# Changing an antibody Fv against a Microbacterium tail assembly chaperone

The target was a tail assembly chaperone from Microbacterium, or possibly one domain of it.

Target sequence: MIDIDAGIAKARARAEKRETVVQPVIFNDAQIGVKMTAMSDDDWRAYTLLHPPREAVRLDLNAATNLDSAVREYQGVVLVDGDESDDLLATNADGETVYRWPEVYDTLSRQDRENLAFALWMIHDSWYQEALKTAGKARTGSPQS

Starting heavy and light variable domains: VH: EVQLVQSGAEVKKPGASVKVSCKASGYTFTSYLIYWVRQAPGQGLEWIGEIYISSGIKNFNEKFKSRATLTVDTSTSTAYLELSSLRSEDTAVYYCAREAQDIYWGQGTLVTVSS VL: DIQMTQSPSSLSASVGDRVTITCKASQNVNFMLAWFQQKPGKAPKGLIRSAIFLQSGVPSRFSGSGSGTDFTLTISSLQPEDFATYYCQQLRSTPLTFGQGTKVEIK

A model of the two together, with the target as the first chain:
């Protein structure tokens, strides 16, 4: 059995060093924040392979990822509302810990889902752009770039 | 290196058709869509339509839908735009572009329609 | 159709100047906006994708910002090779419309 509490604690410690985003959505007739924390480069690459892009979906092709399923199944999502937060972990009637982000995601509007897709892609793509700049020139390079 | 190489300039009379080719290289042709744009002399850019290569799904600017045909030949990695019932106002440079993480353009094909 | 309006239509600037070009969409396009550079007699060249990300090989003096309906292309220190016409394009909804262009000229 996966220890969700230990796994989340480790992810939160790593997240102190990773890019985060808080994307506003409308949930239960109120605006709340959806907090997502970037994976490591290796973890993100592996994750995108599990979510191949949908045919004829412009955003998926540009990201090389099914961004709908990638957001829906994303781990470590936290809902925030001012000083309050909810890590979306609950105990069901059988005593099992369940992660309820997919249930929340399934209630969101198409616009909110699209906004989350952009946000998820953006927190992972910014490091890629920085890596391209570094690979293209020396760190002490001239402004002639 | 992504490259899109288009066919050469064309001179046509009103009422004729033109077929512009766009040969792609440097990437997996079927993985990304191609769209077409035109630019009349001294004017801005006008989107014509697009084709998703693998699925064959097409979307058009309504202005061109009745006269534009988008096709592909995957064996030669070539996309085609055919524009029929040409008018003098169709005189323009026609471009193909591959939309993906980066957007790359062909060099353009001048189509001149005059009587 | 989504209308894209660029400002200004033209501007004059000197080498080394900071240049700002804006693009406004008539409807929300999220981050689905690209910027292109076009020199006379040449095809457009991609600069910025998804509103904010540099394409490969584009100098870091170019940057994009904005989301939704209001977008900005900035050239932090204009170089001689940057005198061109710049276009934005929305990629949210077909037809994938362009702005009318902004011509950047030598002062």
């Amino acid at each position: 059995m996966i220890d969700i509490d230990a796994g989340i604690a480790k992810a939160r410690a790593r997240a102190e060093k990773r890019e985060t985003v808080v994307q506003p959505v409308i949930f239960n007739d109120a605006q709340i924040g959806v907090k997502m924390t970037a994976m490591s480069d290796d973890d993100w690459r592996a994750y995108t392979l599990l979510h191949p892009p949908r045919e004829a979906v412009r955003l998926d092709l540009n990201a090389a990822t099914n961004l709908d399923s990638a957001v829906r199944e994303y781990q470590g999502v936290v809902l925030v509302d001012g000083d309050e937060s909810d890590d979306l972990l609950a105990t069901n009637a059988d005593g099992e810990t369940v992660y309820r982000w997919p249930e929340v995601y399934d209630t969101l509007s198409r616009q909110d889902r699209e906004n989350l897709a952009f946000a998820l892609w953006m927190i992972h793509d910014s490091w890629y752009q920085e890596a391209l700049k570094t690979a293209g020139k020396a760190r002490t390079g001239s402004p002639q770039s | 290196e992504v490259q899109l190489v288009q066919s050469g300039a064309e001179v046509k009379k009103p009422g004729a058709s033109v077929k512009v080719s766009c040969k792609a290289s440097g990437y997996t042709f079927t993985s990304y869509l191609i769209y077409w744009v035109r630019q009349a002399p001294g004017q801005g850019l006008e989107w014509i339509g697009e084709i998703y290569i693998s699925s064959g799904i097409k979307n058009f600017n309504e202005k061109f839908k009745s006269r534009a045909t988008l096709t592909v030949d995957t064996s030669t990695s070539t996309a085609y735009l055919e524009l029929s019932s040409l008018r003098s106002e169709d005189t323009a440079v026609y471009y193909c572009a591959r939309e993906a993480q980066d957007i790359y353009w062909g060099q353009g094909t001048l189509v001149t329609v005059s009587s | 159709d989504i209308q894209m309006t660029q400002s200004p239509s033209s501007l004059s600037a000197s080498v080394g100047d900071r240049v700002t070009i804006t693009c406004k969409a008539s409807q929300n396009v999220n981050f689905m906006l690209a910027w292109f550079q076009q020199k006379p007699g040449k095809a457009p060249k991609g600069l910025i994708r998804s509103a904010i990300f540099l394409q490969s090989g584009v100098p870091s003096r170019f940057s994009g910002s904005g989301s939704g309906t209001d977008f900005t292309l900035t050239i932090s220190s204009l170089q001689p090779e940057d005198f061109a016409t710049y276009y934005c394009q929305q990629l949210r909804s077909t037809p994938l419309t362009f702005g009318q262009g902004t011509k950047v000229e030598i002062k």

The site was mostly helical and joined two stretches of the target, Glu55 to Ala64 and Gln111 to Ala138. Numbering is sequential along each chain and follows no antibody scheme. All structures and outcomes here are unverified computational predictions, not measurements.

## 1. Heavy I57L and light N30D

Heavy Ile57 grazed target Ala56, while light Asn30 hydrogen-bonded to target Glu114 and Asn115 and lay against Phe118. Predicted affinity fell far below that of the starting design. No reliable pose emerged. Aspartate may have been repelled by target Glu114, though its effect was not isolated.

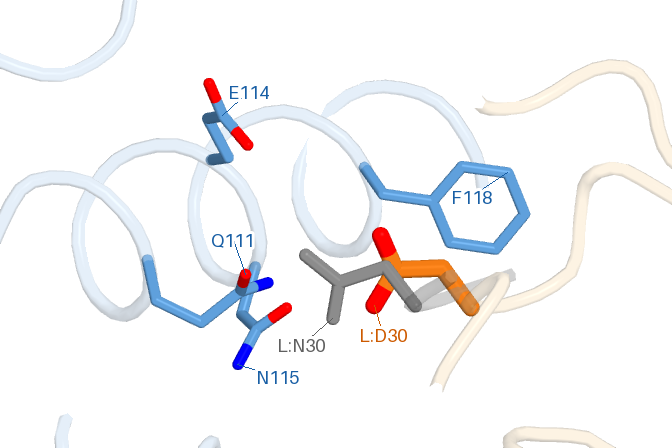
Light N30D with target Glu114, Asn115 and Phe118, showing the old side chain in gray, the new one in orange and target residues in blue. Dashes in these pictures mark polar contacts in a single prediction; the description keeps to bonds found in a majority of the models.

## 2. Heavy S54D and light R92Y

Heavy Ser54 hydrogen-bonded to target Glu55; light Arg92 hydrogen-bonded to target Gln111 and formed a salt bridge with Glu114. The pair was predicted to be detrimental to binding. The model could not place this variant confidently. One possible cause was the new negative charge beside target Glu55.

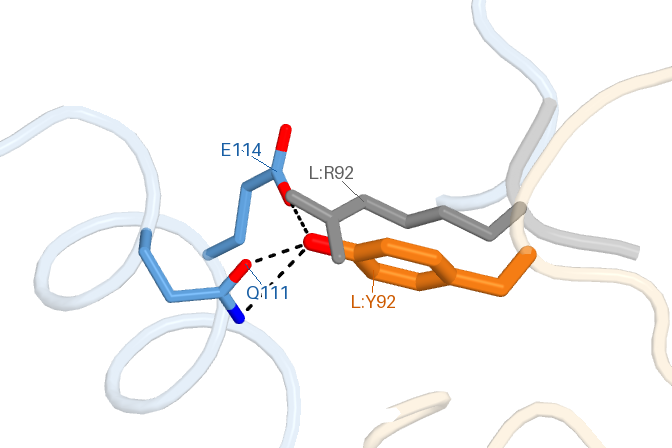
Light R92Y with target Gln111 and Glu114.

## 3. Heavy E99Q and light M32R

Heavy Glu99 lay along target Arg58, formed a salt bridge with it and hydrogen-bonded to Asn62. Light Met32 contacted target Arg58 and Phe118. Modelled binding deteriorated sharply versus the start, leaving no dependable pose. Removing a negative charge and adding a positive one probably made the surroundings hostile to target Arg58.

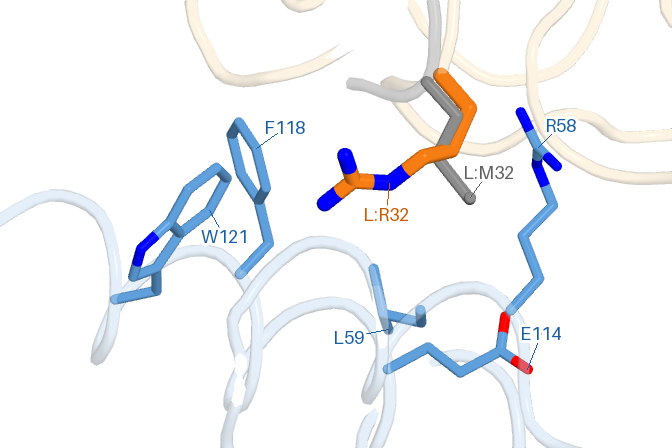
Light M32R with target Arg58, Phe118 and Trp121.

## 4. Heavy S55G and light F31T

Heavy Ser55 brushed target Glu55 and Ala56, and light Phe31 rested on target Phe118 and Met122. The variant was predicted to lose much of its affinity. Its placement was uncertain. Threonine was probably too small and polar to cover that hydrophobic patch, although glycine could also have loosened the heavy-chain loop.

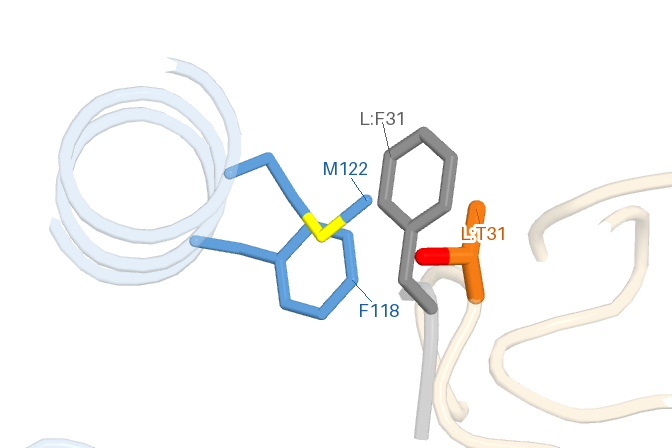
Light F31T with target Phe118 and Met122.

## 5. Heavy Y32E and heavy Y52G

Heavy Tyr32 just reached target Leu61, while heavy Tyr52 packed against target Ala56 and Leu61. With these changes, the modelled association seemed to deteriorate. No trustworthy pose resulted. Replacing two rings with a charge and a bare backbone plausibly left target Leu61 poorly covered.

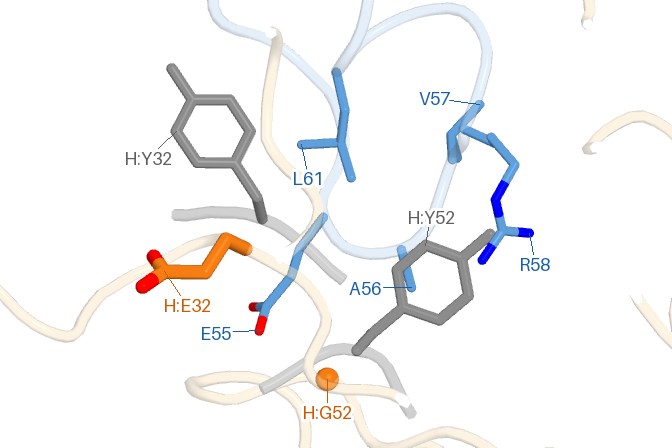
Heavy Y52G and Y32E with target Ala56, Arg58 and Leu61.

## 6. Heavy K58T

Heavy Lys58, in CDR-H2, had no persistent contact with the target. Predicted affinity improved over the start, and K58T was carried forward. Threonine made no persistent contact either, but the pose shifted and heavy Ala100 settled against target Leu61. The benefit was therefore probably indirect.

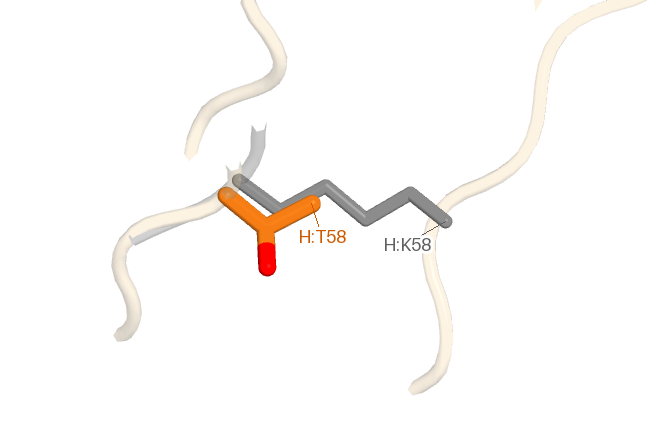
Heavy K58T, with no target residue near enough to draw.

## 7. Heavy S31A

Heavy Ser31, in CDR-H1, grazed target Leu61. S31A was predicted to weaken binding relative to the best design so far.

Alanine kept the marginal contact, and light Asn30 gained a hydrogen bond to target Asn115. However, heavy Ser54 lost its bond to target Glu55, heavy Ala100 its packing against target Leu61, and light Phe53 its packing against target Asp125. These losses elsewhere may have outweighed the gain.

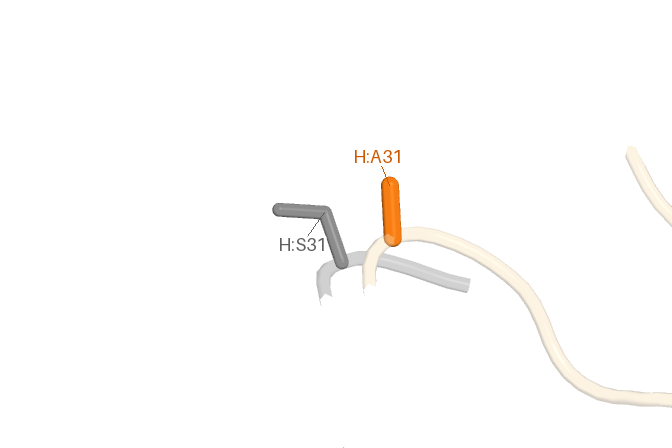
Heavy S31A, with no target residue within drawing range.

## 8. Light F31Y

Light Phe31, in CDR-L1, covered target Phe118 and Met122. Computed binding deteriorated versus the best design so far.

Tyrosine reached the same partners, but the pose moved. Light Asn30 and Met32 no longer packed against target Phe118, nor heavy Ala100 against target Leu61. The patch seemed to accommodate the added hydroxyl only at the expense of other packing.

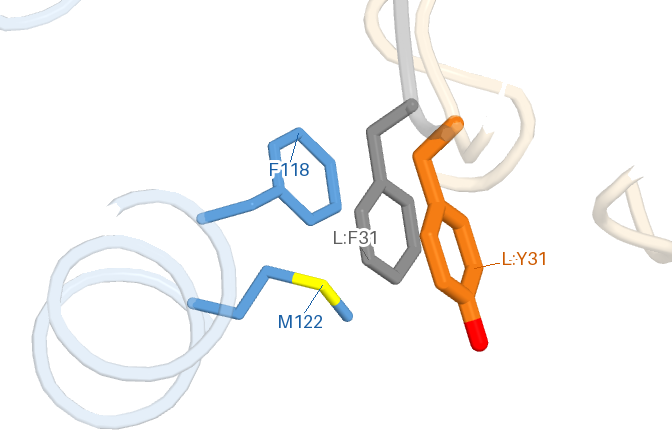
Light F31Y with target Phe118 and Met122.

## 9. Heavy Q101S

Heavy Gln101, in CDR-H3, lightly touched target Leu61, Asn62 and Ala64. The variant lost predicted affinity.

The shorter serine brushed only target Asn62. Heavy Ser55 gained packing with target Glu55 and light Phe53 with target Ser126, while the light Leu91 backbone gained a hydrogen bond to target Arg58. Heavy Ala100, light Asn30 and light Phe53 lost packing with target Leu61, Phe118 and Asp125, respectively. This mixed exchange did not clearly explain the decline.

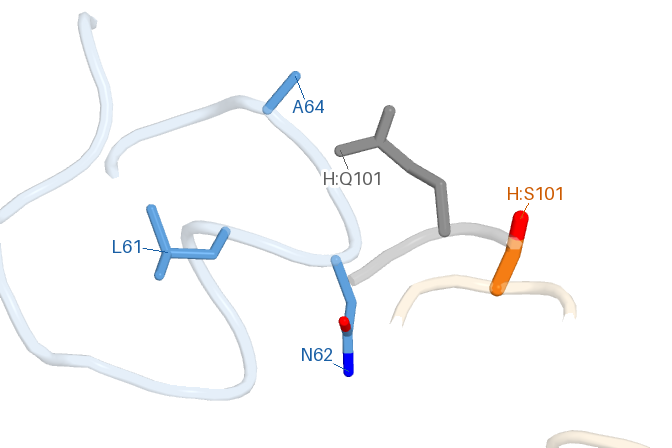
Heavy Q101S with target Leu61, Asn62 and Ala64.

## 10. Light S50G

Light Ser50, in CDR-L2, sat against target Trp121. With S50G, the modelled association seemed to deteriorate greatly, and no reliable pose remained. This small side chain apparently mattered, perhaps by filling space beside the indole ring or by keeping the loop less flexible than glycine would.

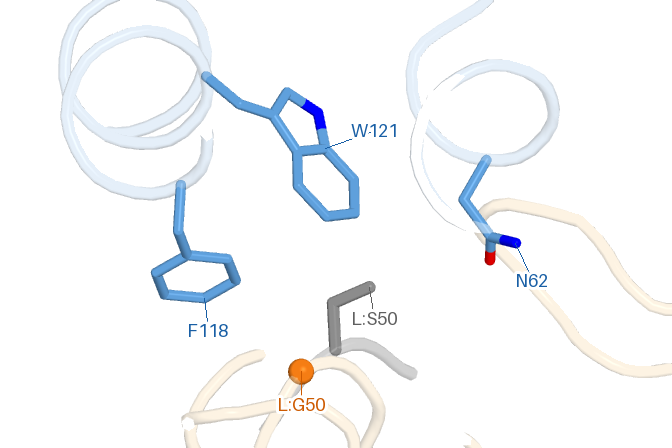
Light S50G with target Asn62, Phe118 and Trp121.

## 11. Heavy S54D and light R92F

Heavy Ser54 hydrogen-bonded to target Glu55, and light Arg92 paired with the charge of target Glu114. The changes were predicted to be highly detrimental to binding. The complex could not be modelled confidently. Aspartate may again have been repelled by target Glu55, while phenylalanine offered target Glu114 no polar partner.

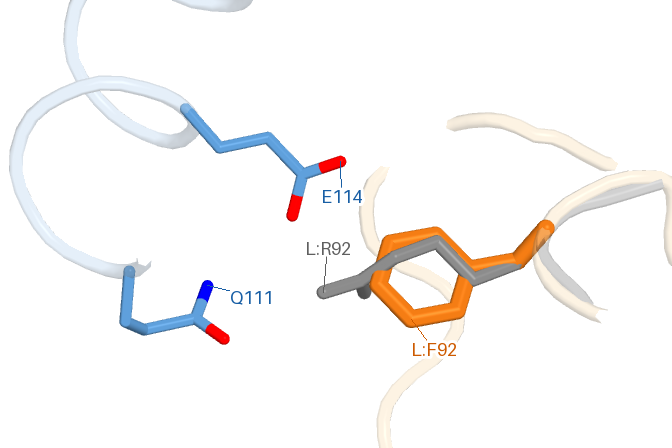
Light R92F, laid onto the earlier design's pose, with target Gln111 and Glu114.

## 12. Heavy L33K and light N30W

Heavy Leu33 skimmed target Arg58 and Leu61, and light Asn30 lay against target Phe118. Predicted binding deteriorated steeply versus the best design so far. The pose was unresolved, but lysine near target Arg58 could have caused repulsion, and tryptophan may have been too bulky for its position.

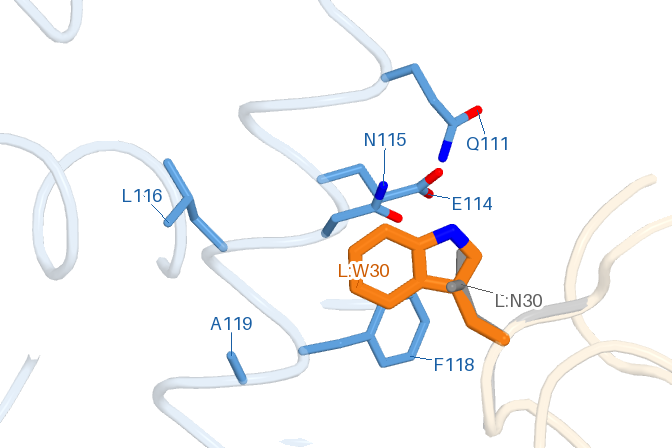
Light N30W, laid onto the earlier design's pose, with target Glu114, Asn115 and Phe118.

## 13. Heavy A100G and light R92Y

Heavy Ala100, in CDR-H3, packed against target Leu61, and light Arg92, in CDR-L3, formed a salt bridge with target Glu114. The variant gained predicted affinity, and both changes joined K58T in the best design so far.

Heavy Gly100 only grazed target Leu61 and Asn62. Light Tyr92 hydrogen-bonded to target Glu114 and lay against both it and Phe118, while light Met32 gained contact with target Asn62. Tyrosine plausibly suited this spot by combining a polar bond with aromatic packing, though neither change was tested alone. In hindsight, S54D became the likelier liability in step 2.

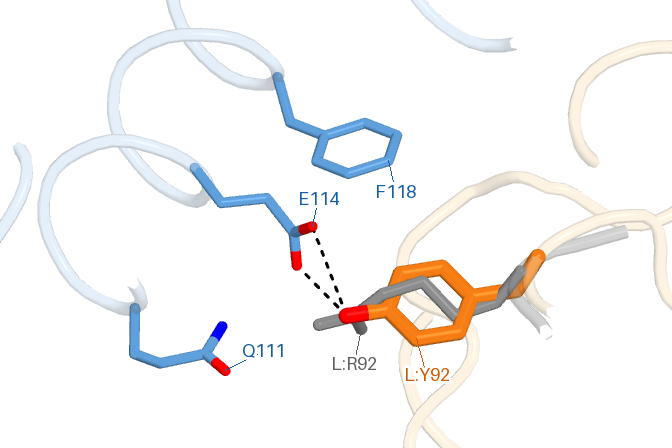
Light R92Y with target Gln111, Glu114 and Phe118.

## 14. Heavy Y52M and light S50P

Heavy Tyr52 spanned target Ala56 and Leu61, while light Ser50 now only brushed target Trp121. The variant was predicted to lose affinity.

Heavy Met52 kept target Ala56 but not Leu61, light Pro50 grazed target Asn62 and Trp121, and heavy Ser55 gained packing with target Glu55. As in step 5, poorer coverage of the target leucine was a possible cause; proline might also have strained its loop.

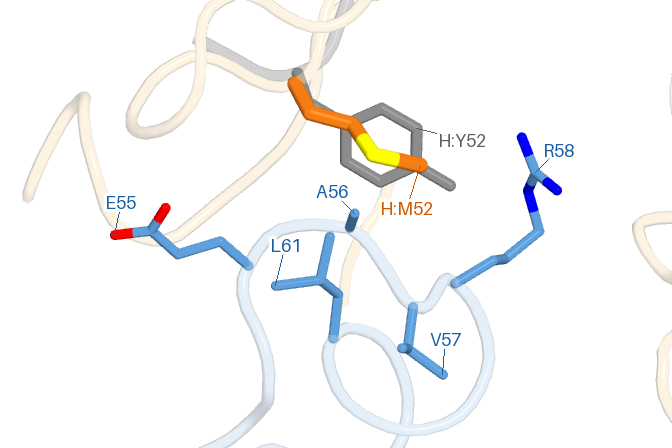
Heavy Y52M with target Glu55, Ala56 and Leu61.

## 15. Light N30D and light R49Y

Light Asn30 rested on target Phe118, and light Arg49, in the framework, formed a salt bridge with target Asp125. With this pair, the computed association seemed to weaken severely. No credible pose was found. Both changes made the binder more negative near target carboxylates, so either could have been responsible.

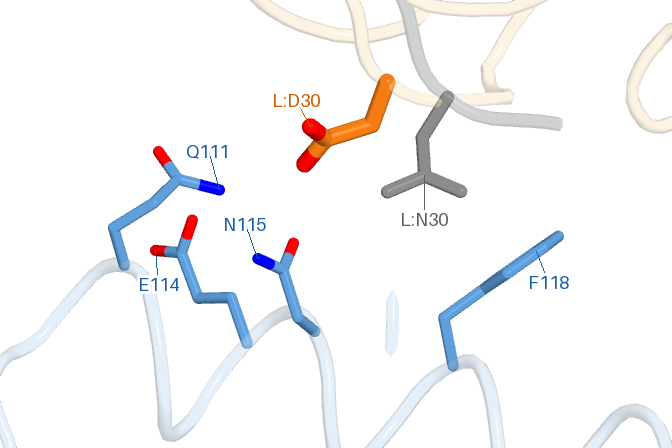
Light N30D with target Glu114, Asn115 and Phe118.

## 16. Heavy Y32V and heavy S55A

Heavy Tyr32 by now had no lasting target contact, and heavy Ser55 lightly touched target Glu55 and Ala56. Predicted affinity improved over the best design so far, and both changes were kept.

Heavy Val32 just reached target Leu61, and heavy Ala55 grazed target Ala56. Light Ser63 gained packing with target Lys133, while light Met32 lost it with target Trp121. These contacts did not readily explain the gain or assign it to either change.

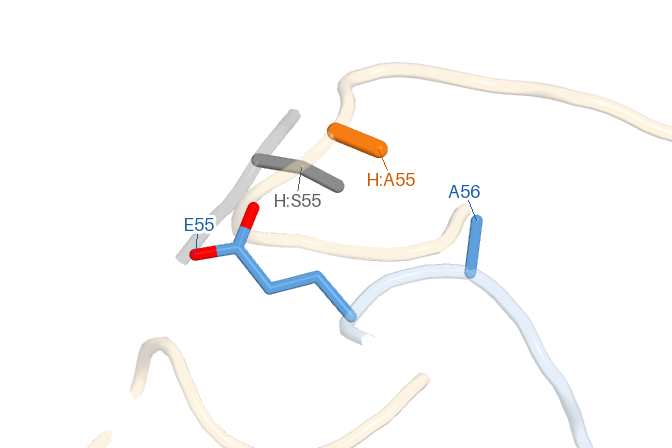
Heavy S55A with target Glu55 and Ala56.

## 17. Light N30M

Light Asn30, in CDR-L1, still lay against target Phe118. N30M was predicted to be detrimental to binding. Methionine packed against both target Asn115 and Phe118, so lost packing did not account for the result. A compact, neutral amide may simply have suited this partly polar surface better.

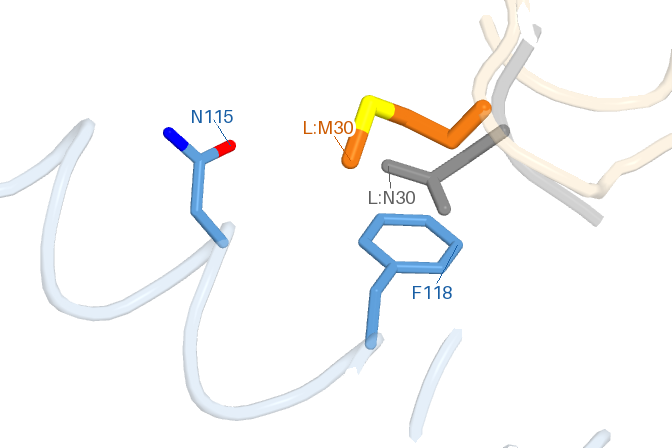
Light N30M with target Asn115 and Phe118.

## The final design

The best design overall came from step 16 and carried heavy Y32V, S55A, K58T and A100G with light R92Y. It was predicted to bind far better than the start, with a confidently modelled interface.

Final sequences: VH: EVQLVQSGAEVKKPGASVKVSCKASGYTFTSVLIYWVRQAPGQGLEWIGEIYISAGITNFNEKFKSRATLTVDTSTSTAYLELSSLRSEDTAVYYCAREGQDIYWGQGTLVTVSS VL: DIQMTQSPSSLSASVGDRVTITCKASQNVNFMLAWFQQKPGKAPKGLIRSAIFLQSGVPSRFSGSGSGTDFTLTISSLQPEDFATYYCQQLYSTPLTFGQGTKVEIK

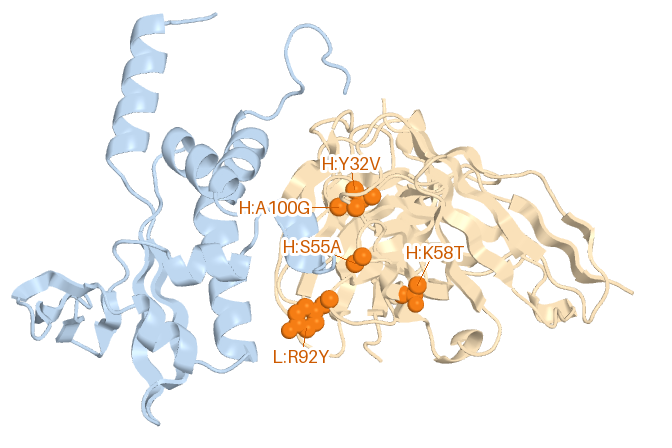
The final complex, with the target in pale blue, the binder in pale orange and side chains that differ from the start as orange spheres.

## What this target wants from a binder

The predictions favored an acidic pocket for target Arg58, with salt bridges from heavy Glu50 and Glu99 and nonpolar walls from light Met32 and Leu96. Nearby, heavy Leu33 and aromatic Tyr52 covered target Leu61, while heavy Glu99, Gln101 and the Gly100 backbone hydrogen-bonded to target Asn62.

On the light chain, they favored phenylalanine at 31 for target Phe118 and Met122, asparagine at 30, and serine at 50 against target Trp121. Tyrosine at light 92, introduced alongside heavy Gly100, gave target Glu114 both packing and a hydrogen bond. Light Phe53, Leu54 and nearby framework residues extended the interface toward target Gln129 and Lys133, but were not varied. At the margins, the predictions favored threonine at heavy 58 and the small nonpolar pair of heavy Val32 and Ala55.

Paired changes suggested avoiding acids beside target Glu55 or Glu114, positive charge near target Arg58, and loss of the light Arg49 salt bridge. Single changes argued against tyrosine at light 31, glycine at light 50, methionine at light 30, and trimming heavy Ser31 or Gln101, however slight their contacts had appeared.